The target is acetylglutamate semialdehyde dehydrogenase from Bacillales, possibly just one domain of it, and the binder is a 73-residue minibinder.

Target sequence: MTNTIGFDPDKYFEALDEKEEAYKVLSRIKASDMEEYKRLLQNFVDVNSKTVSTEKVERQEFNTTHKGKALEELVVFLFEKTGLFKVYKNIRNSTNEIDQLLELSFTGKHFKEYLPFTGDIYLSECKNYNKTIDVTWVGKFYSLLISNPTKYGFLFSYHGFTGSGWDNAVGLTKKLFLHKERTEDKVHIIDFNYRDFQLILEGYSFLEILDSKIKELLTSTDYKKYLNEIHPALLEKAVGEE

Starting binder, the first template: GSEAIIKVLEYLLKILEGDNSSFGKHIKKEINELIEKAKNSSDDEKEIEDLQIMLAQVGLKMKVLFKEEKKKQ

A model of the two together, with the target as the first chain:
């Protein structure tokens, strides 16, 4: 028997890696945190349900604030519980306000090559409207991203983006992604909505879902090689049925 | 269940014994905290599941640490 094999890190941990990708394990919600996740998700659902009956929107301005806060708390919880990000809320730069600026944590920097995205900082926006997010908001978020040192933006909402394939907001994210030719220059705008939050209840990890959405964006390379008739099964689950 | 997890954690801590890197020290601190959590755990299914998730997370952090150290050689 030799113990030299026992100190080869790759062999010692080989069995651990065969089962799950590192970021999936790091972003899995522990059982002790699942009750808080469910509470935050239920609050997000409740505030959206209450606003569908709001013909008296002017009297309920604090309800609009409650909708924004509910989504923000849910999103901040998810990023912080990975242990991979430090979250800065409501950051103002010289011309814009950013809902969340995300910076890789001490641990996150060590896991950099294992993450589905590159760089050290990212932007997150929470847009809790009673309707889908249209091209105007995607365009605004793109402008925010290109004025900051990041290539990744996560847009959280209840209803997600308008359209499908190459149409509307979904189509615009693909066109903006393809605008840059070099991989390191490509700008990623990722839709994350109510159906995605439900996938976490079903056992998918937060970063696993983000990875699948990034892969969907990457497979929309150009018109000749990738036609818009492709509807990845995971994306259909994530945004619900038509 | 928690006793088996503690034995694995103690083994991992011993592997890191001579590691003085900042990340290695961070992981050792986390392992010690997890050992204490496991000693205070019941055999409740949720607590054991959490310990197993955290053990896997520690193992992955150690894998990354060793890969970084191998690159520096």
């Amino acid at each position: 028997m030799t113990n030299t094999i026992g100190f080869d890190p790759d062999k010692y941990f080989e069995a651990l890696d065969e089962k799950e990708e590192a970021y999936k394990v790091l972003s899995r919600i522990k059982a002790s945190d699942m009750e808080e996740y469910k509470r935050l998700l239920q609050n997000f659902v409740d505030v959206n349900s209450k606003t569908v009956s709001t013909e008296k929107v002017e009297r309920q301005e604090f309800n609009t604030t409650h909708k924004g806060k509910a989504l923000e708390e849910l999103v901040v919880f998810l990023f912080e519980k990975t242990g991979l990000f430090k979250v800065y809320k409501n950051i103002r730069n010289s011309t814009n306000e950013i809902d969340q600026l995300l910076e890789l944590s001490f641990t996150g920097k060590h896991f950099k090559e294992y993450l589905p995205f590159t760089g050290d900082i990212y932007l997150s926006e929470c847009k809790n409207y009673n309707k889908t997010i249209d091209v105007t908001w995607v365009g605004k978020f793109y402008s925010l991203l290109i004025s900051n040192p990041t290539k990744y933006g996560f847009l959280f909402s209840y209803h997600g983006f308008t359209g499908s394939g190459w149409d509307n907001a979904v189509g615009l994210t693909k066109k903006l992604f393809l605008h840059k030719e070099r991989t390191e220059d490509k700008v990623h705008i990722i839709d994350f909505n109510y159906r995605d939050f439900q996938l976490i209840l079903e056992g998918y990890s937060f970063l696993e879902i983000l990875d699948s959405k990034i892969k969907e964006l990457l497979t929309s390379t150009d018109y000749k090689k990738y036609l818009n008739e492709i509807h990845p099964a995971l994306l259909e689950k994530a945004v619900g049925e038509e | 269940g928690s006793e088996a997890i503690i034995k694995v954690l103690e083994y991992l801590l011993k592997i890191l014994e001579g590691d003085n890197s900042s990340f290695g020290k961070h992981i050792k601190k986390e392992i010690n905290e997890l050992i204490e959590k496991a000693k205070n755990s019941s055999d409740d299914e949720k607590e054991i599941e959490d310990l197993q998730i955290m053990l896997a997370q520690v193992g992955l952090k150690m894998k990354v640490l060793f890969k970084e150290e191998k690159k520096k050689q």

Every structure and every binding effect described here is computed; nothing has been measured in a lab.

## Round 1: I53L

How would you rate I53L, on the binder's helix 3, as a modification to its binding?

Prediction: beneficial, most likely, by a plain margin. L53 becomes part of the template. In the model, I53 packs against the target's R28. L53 keeps that contact and adds the target's K30. Both side chains are greasy and equal in size, so the gain probably comes from leucine's different shape, which lets it touch both residues.

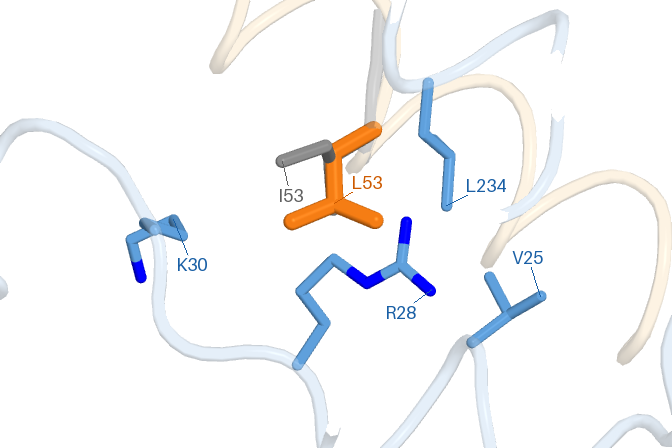
Close-up of I53L, old side chain gray and new one orange, with the target's V25, R28, K30 and L234 in blue. Here and below, any dashes link polar atoms that lie close in one sampled model; the text goes by what most predictions agree on, which may be fewer bonds.

## Round 2: L60P, K63Q, V64G and E68F

Could you let me know whether making these four helix 3 changes together is likely to hurt the interaction with the target?

Prediction: yes, it likely hurts it badly. The template stays as it was. There, L60 packs on the target's A22, V25 and F111, K63 pairs with D17, V64 sits against H110, F111 and Y114, and E68 hydrogen-bonds to H110. The changed binder gives no complex reliable enough to read contacts from. Proline and glycine both tend to disrupt helices, so damage to helix 3 is a fair suspicion, but the four changes can't be separated.

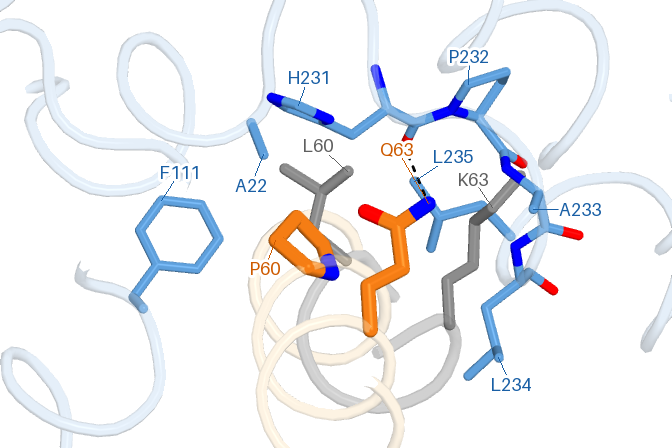
Close-up of L60P and K63Q, with the target's A22, F111, H231, P232, A233, L234 and L235.

## Round 3: F23L

Is complex formation with the target favoured or disfavoured by F23L, on the binder's helix 2?

Prediction: disfavoured, plainly though not drastically. F23 stays in the template. Both side chains pack on the target's F106 and H110, and the leucine model even gains a hydrogen bond from the binder's G59 backbone to the target's Y12. What goes missing is the aromatic ring, which probably suits two ring-bearing neighbours better than leucine's smaller side chain.

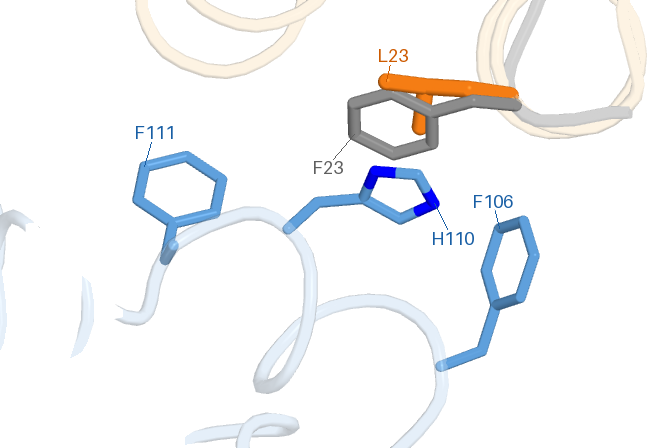
Close-up of F23L, with the target's F106, H110 and F111.

## Round 4: M54L

Does M54L, on helix 3, affect how the binder binds the target?

Prediction: it doesn't appear to. The template keeps M54. Either side chain rests on the target's K30, and the binder's D50 picks up a contact with S32. Swapping one greasy side chain for another of similar size probably changes little here.

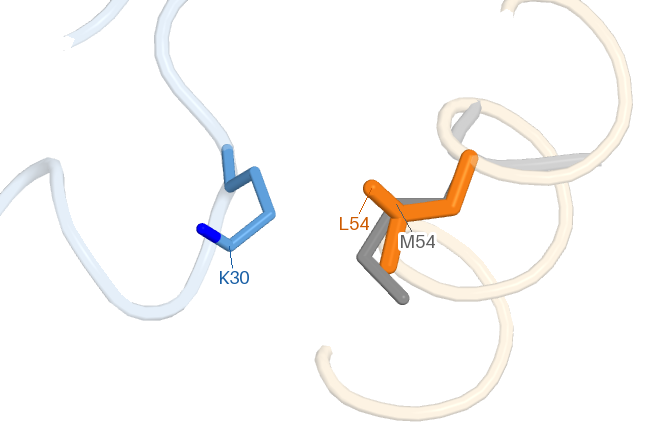
Close-up of M54L, with the target's K30.

## Round 5: L60Y

What's L60Y, on helix 3, likely to do to binding?

Prediction: likely nothing much, so L60 stays. Yet the contacts do shift. Y60 still packs on the target's A22, V25 and F111, reaches L16 and D17 as well, and its side chain hydrogen-bonds to the backbone of L16 and E20. Meanwhile the binder's K67 loses its salt bridge with the target's E113. Gains and loss may roughly cancel.

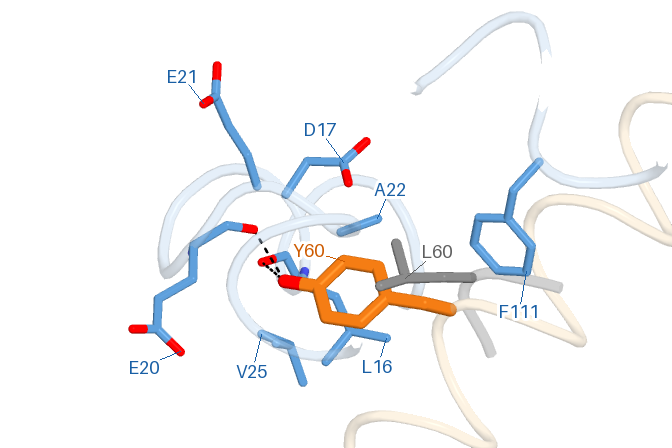
Close-up of L60Y, with the target's L16, D17, E20, E21, A22, V25 and F111.

## Round 6: I48M

How would you rate I48M, on helix 3, as a modification to the binder's binding?

Prediction: neutral, most likely. The template is unchanged. Neither side chain makes a lasting contact with the target, which probably explains the flat result. A new contact between the binder's D50 and the target's S32 comes with no predicted benefit.

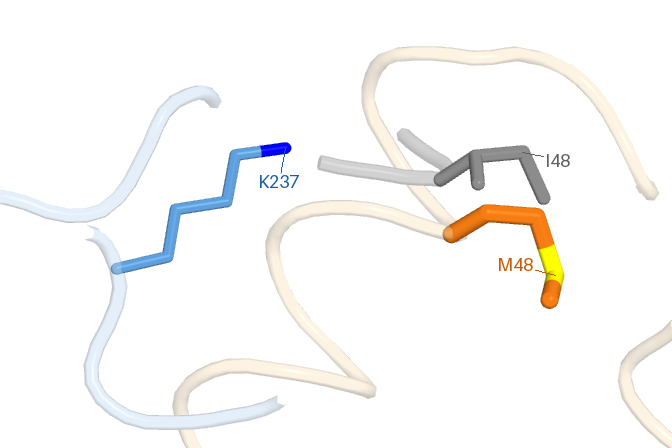
Close-up of I48M, with the target's K237.

## Round 7: E10K

Is E10K, on helix 1, likely to hurt the interaction with the target?

Prediction: no, the interaction probably stays the same. E10 remains in the template. The change reverses a charge, but at a position with no steady target contact before or after. The K67 salt bridge with the target's E113 disappears again, and again binding is not predicted to suffer.

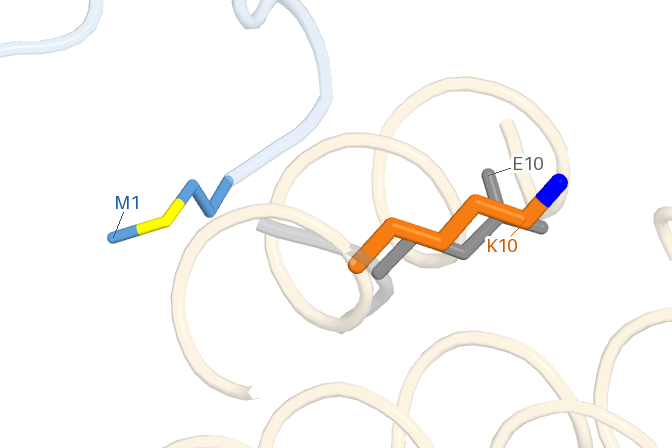
Close-up of E10K, with the target's M1.

## Round 8: F23D

Is complex formation favoured or disfavoured by F23D, back on helix 2?

Prediction: strongly disfavoured. The template keeps F23, which packs on the target's F106 and H110. With D23 the predicted complex is too uncertain to describe. Aspartate is small, charged and has no ring, so it is probably a poor substitute beside F106.

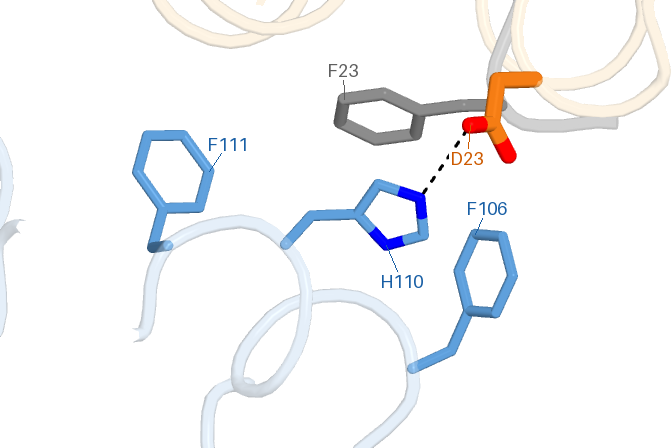
Close-up of F23D, with the target's F106, H110 and F111.

## Round 9: K14V, D50T, L55F and E68L

Does this set, one change on helix 1 and three on helix 3, affect how the binder binds?

Prediction: it seems to, and binding weakens greatly. None of the four is kept. In the template, K14 has no steady contact, D50 hydrogen-bonds to the target's A31 and S32, L55 packs on Y12, and E68 hydrogen-bonds to H110. No dependable complex is predicted for the variant. Losing the negative charges at 50 and 68 may matter, but the round can't say which change does the harm.

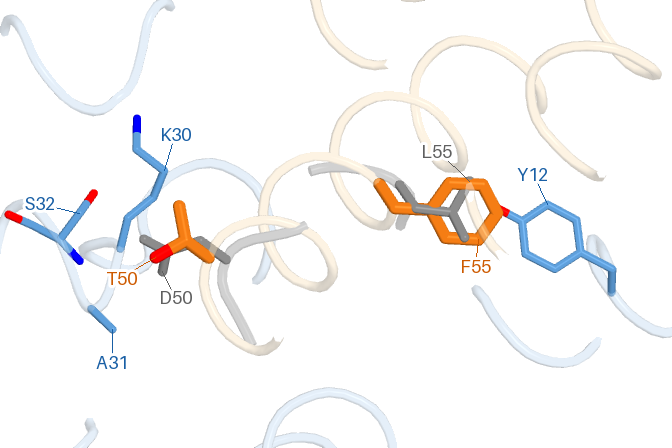
Close-up of D50T and L55F, laid onto the earlier design's pose, with the target's Y12, K30, A31 and S32.

## Round 10: F23N

What's F23N likely to do to binding?

Prediction: likely diminish it, by a lot. F23 stays. As with D23, the modelled complex can't be trusted for contacts. Asparagine is polar but uncharged, so charge alone probably isn't the problem at this spot; losing a large greasy ring is the likelier common cause.

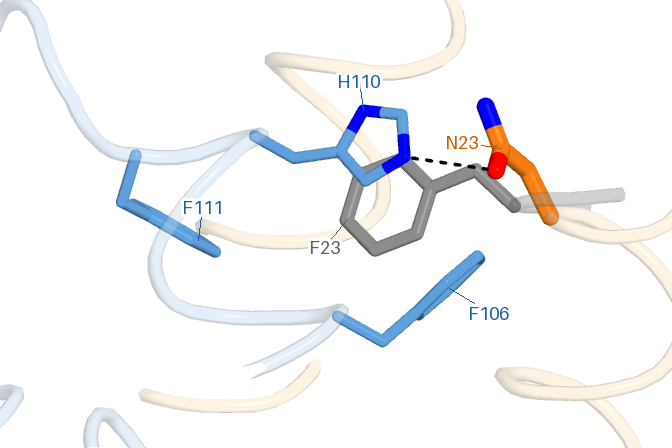
Close-up of F23N, with the target's F106, H110 and F111.

## Round 11: K7Y, L60K, M62V and E68S

How would you rate this combination, one change on helix 1 and three on helix 3?

Prediction: harmful, most likely, and severely so. The template carries on unchanged. Its K7 only grazes the target's M1, L60 packs on A22, V25 and F111, M62 packs on F13, and E68 bonds to H110. The variant yields no clear pose. L60K is one suspect, since it puts a charge among greasy target residues, but nothing here isolates it.

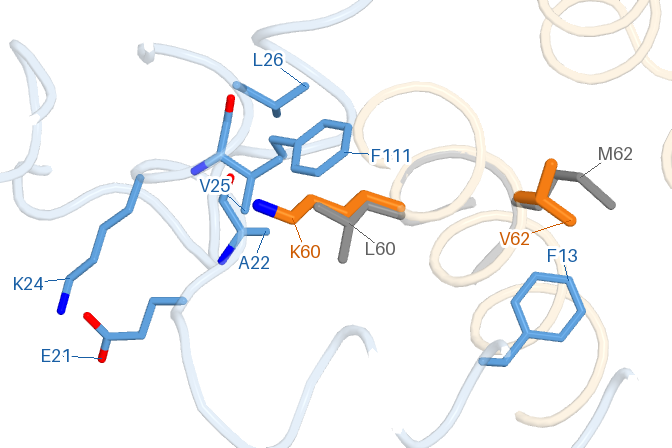
Close-up of L60K and M62V, laid onto the earlier design's pose, with the target's F13, E21, A22, K24, V25, L26 and F111.

## Round 12: E10H, L53F, L60I and E68L

Is this set, one change on helix 1 and three on helix 3, likely to hurt the interaction?

Prediction: yes, it likely hurts it a great deal. The template is retained. Position 10 still touches nothing steadily, F53 keeps L53's contacts with the target's R28 and K30, and I60 keeps those of L60 while adding L16. L68 still packs on H110 but can't make E68's side-chain hydrogen bond. Nearby, the binder's Q57 and V64 lose contacts with V25 and H110. These losses may contribute, though they look small beside the predicted drop.

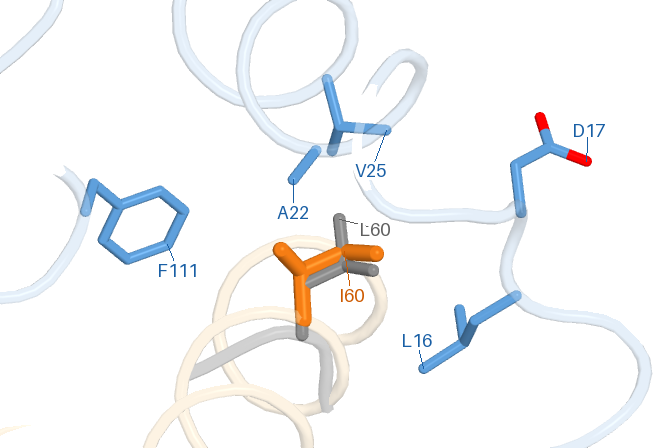
Close-up of L60I, with the target's L16, D17, A22, V25 and F111.

## Round 13: H26L, K46V, M62A and K67I

Is complex formation favoured or disfavoured by this set, one change on helix 2 and three on helix 3?

Prediction: neither; formation is about as likely as before, and the template stays put. L26 still packs on the target's F106 but gives up H26's hydrogen bond to T107. V46 and A62 keep their contacts with A31 and F13. I67 loses K67's links to E113 and Y114. Together these polar contacts look expendable, though one change could be masking another.

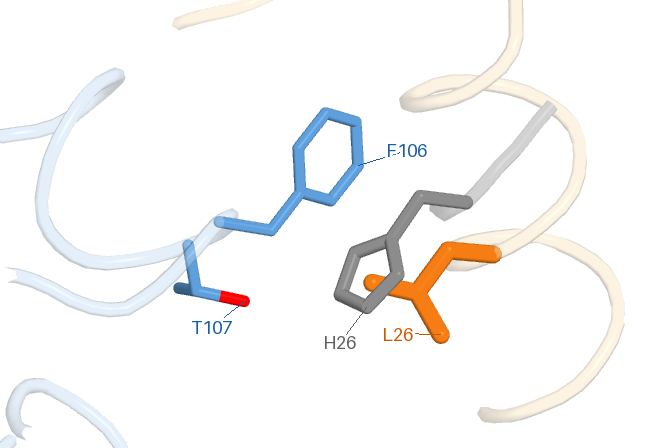
Close-up of H26L, with the target's F106 and T107.

## Round 14: L55V, A56F, L60Y and V64L

Do these four helix 3 changes affect how the binder binds the target?

Prediction: they seem to, and binding weakens sharply. The template is kept. The contacts don't explain it well: V55 and L64 hold the same target residues as before, F56 gains packing on Y12, L16 and K19, and Y60 makes its hydrogen bonds to the backbone of L16 and E20. Since L60Y alone is predicted neutral in this template, the trouble probably lies in the other changes or in the combination.

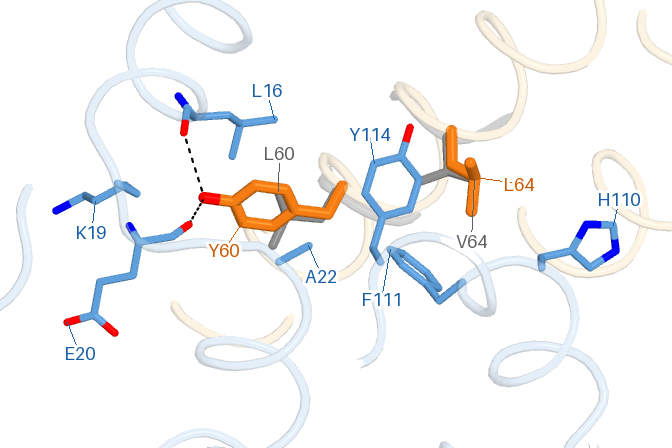
Close-up of L60Y and V64L, with the target's L16, K19, E20, A22, H110, F111 and Y114.

## Round 15: I15R, S22D, H26M and Q52S

What's this set, spread across all three helices, likely to do to binding?

Prediction: likely enhance it, plainly. All four changes join the template. R15 packs on the target's F13 where I15 touched P9. M26 keeps the packing on F106 without H26's bond to T107; a greasy side chain probably suits F106. D22 and S52 make only fleeting contact. The binder's Y11 also gains a hydrogen bond to D10. The credit belongs to the set, not to any one member.

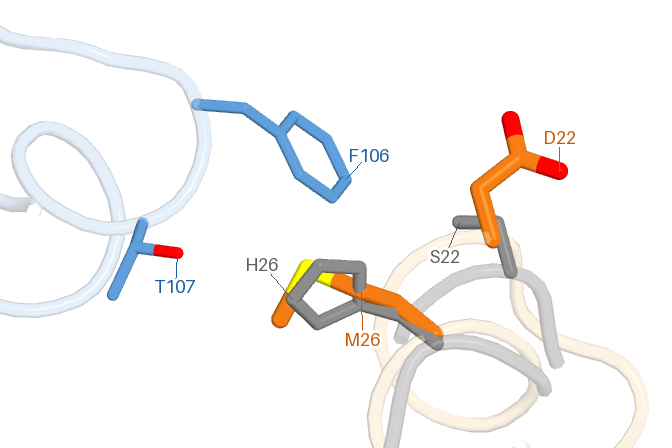
Close-up of H26M and S22D, with the target's F106 and T107.

## Round 16: Y11Q, D50E, L53I and L60Y

How would you rate this set, one change on helix 1 and three on helix 3?

Prediction: harmful, most likely, and heavily. None is adopted. Q11 loses Y11's hydrogen bond to the target's D10 and its packing on P9. I53 only brushes V25 and R28, where L53 packs on both and on K30. E50 keeps D50's hydrogen bonds, and Y60 gains some. The losses at 11 and 53 are therefore the likelier causes, but they aren't tested apart.

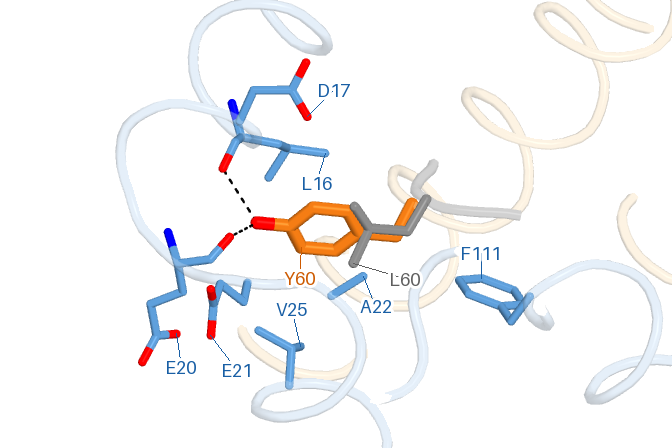
Close-up of L60Y, with the target's L16, D17, E20, E21, A22, V25 and F111.

## The final design

The best design is the one from round 15, carrying I15R, S22D, H26M, Q52S and I53L. It is predicted to bind far better than the starting binder.

Final binder: GSEAIIKVLEYLLKRLEGDNSDFGKMIKKEINELIEKAKNSSDDEKEIEDLSLMLAQVGLKMKVLFKEEKKKQ

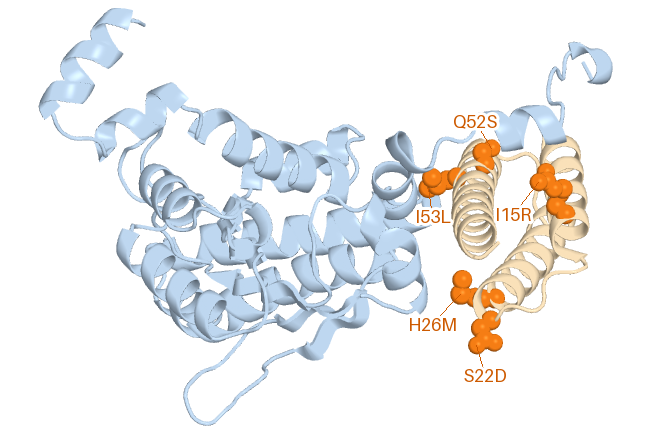
The whole final complex, target pale blue and binder pale orange, with the side chains that differ from the start as orange spheres.

## What this target wants from a binder

The predictions favor a greasy helix 3 with polar contacts around it. At 53, leucine is preferred to isoleucine, the one comparison made in isolation. At 60, leucine fits the pocket of V25 and F111; tyrosine alone is tolerated, while proline, lysine and isoleucine appear only in sets that fail. Position 54 accepts methionine or leucine.

On helix 2, position 23 gives the clearest lesson: keep phenylalanine against F106 and H110. Leucine is predicted to be worse, and aspartate and asparagine far worse. Position 26 is more forgiving, with greasy side chains appearing in a neutral set and an improved one.

Acidic side chains at 50 and 68 are worth keeping for their hydrogen bonds to A31, S32 and H110, but with doubt, as every change there came in a failing set. Tyrosine at 11 and lysine at 63, which sits near acidic target residues, deserve the same cautious respect.

Avoid small polar side chains at 23, and be wary of helix-breaking residues in helix 3. Expect little from positions 10 and 48, which don't steadily touch the target.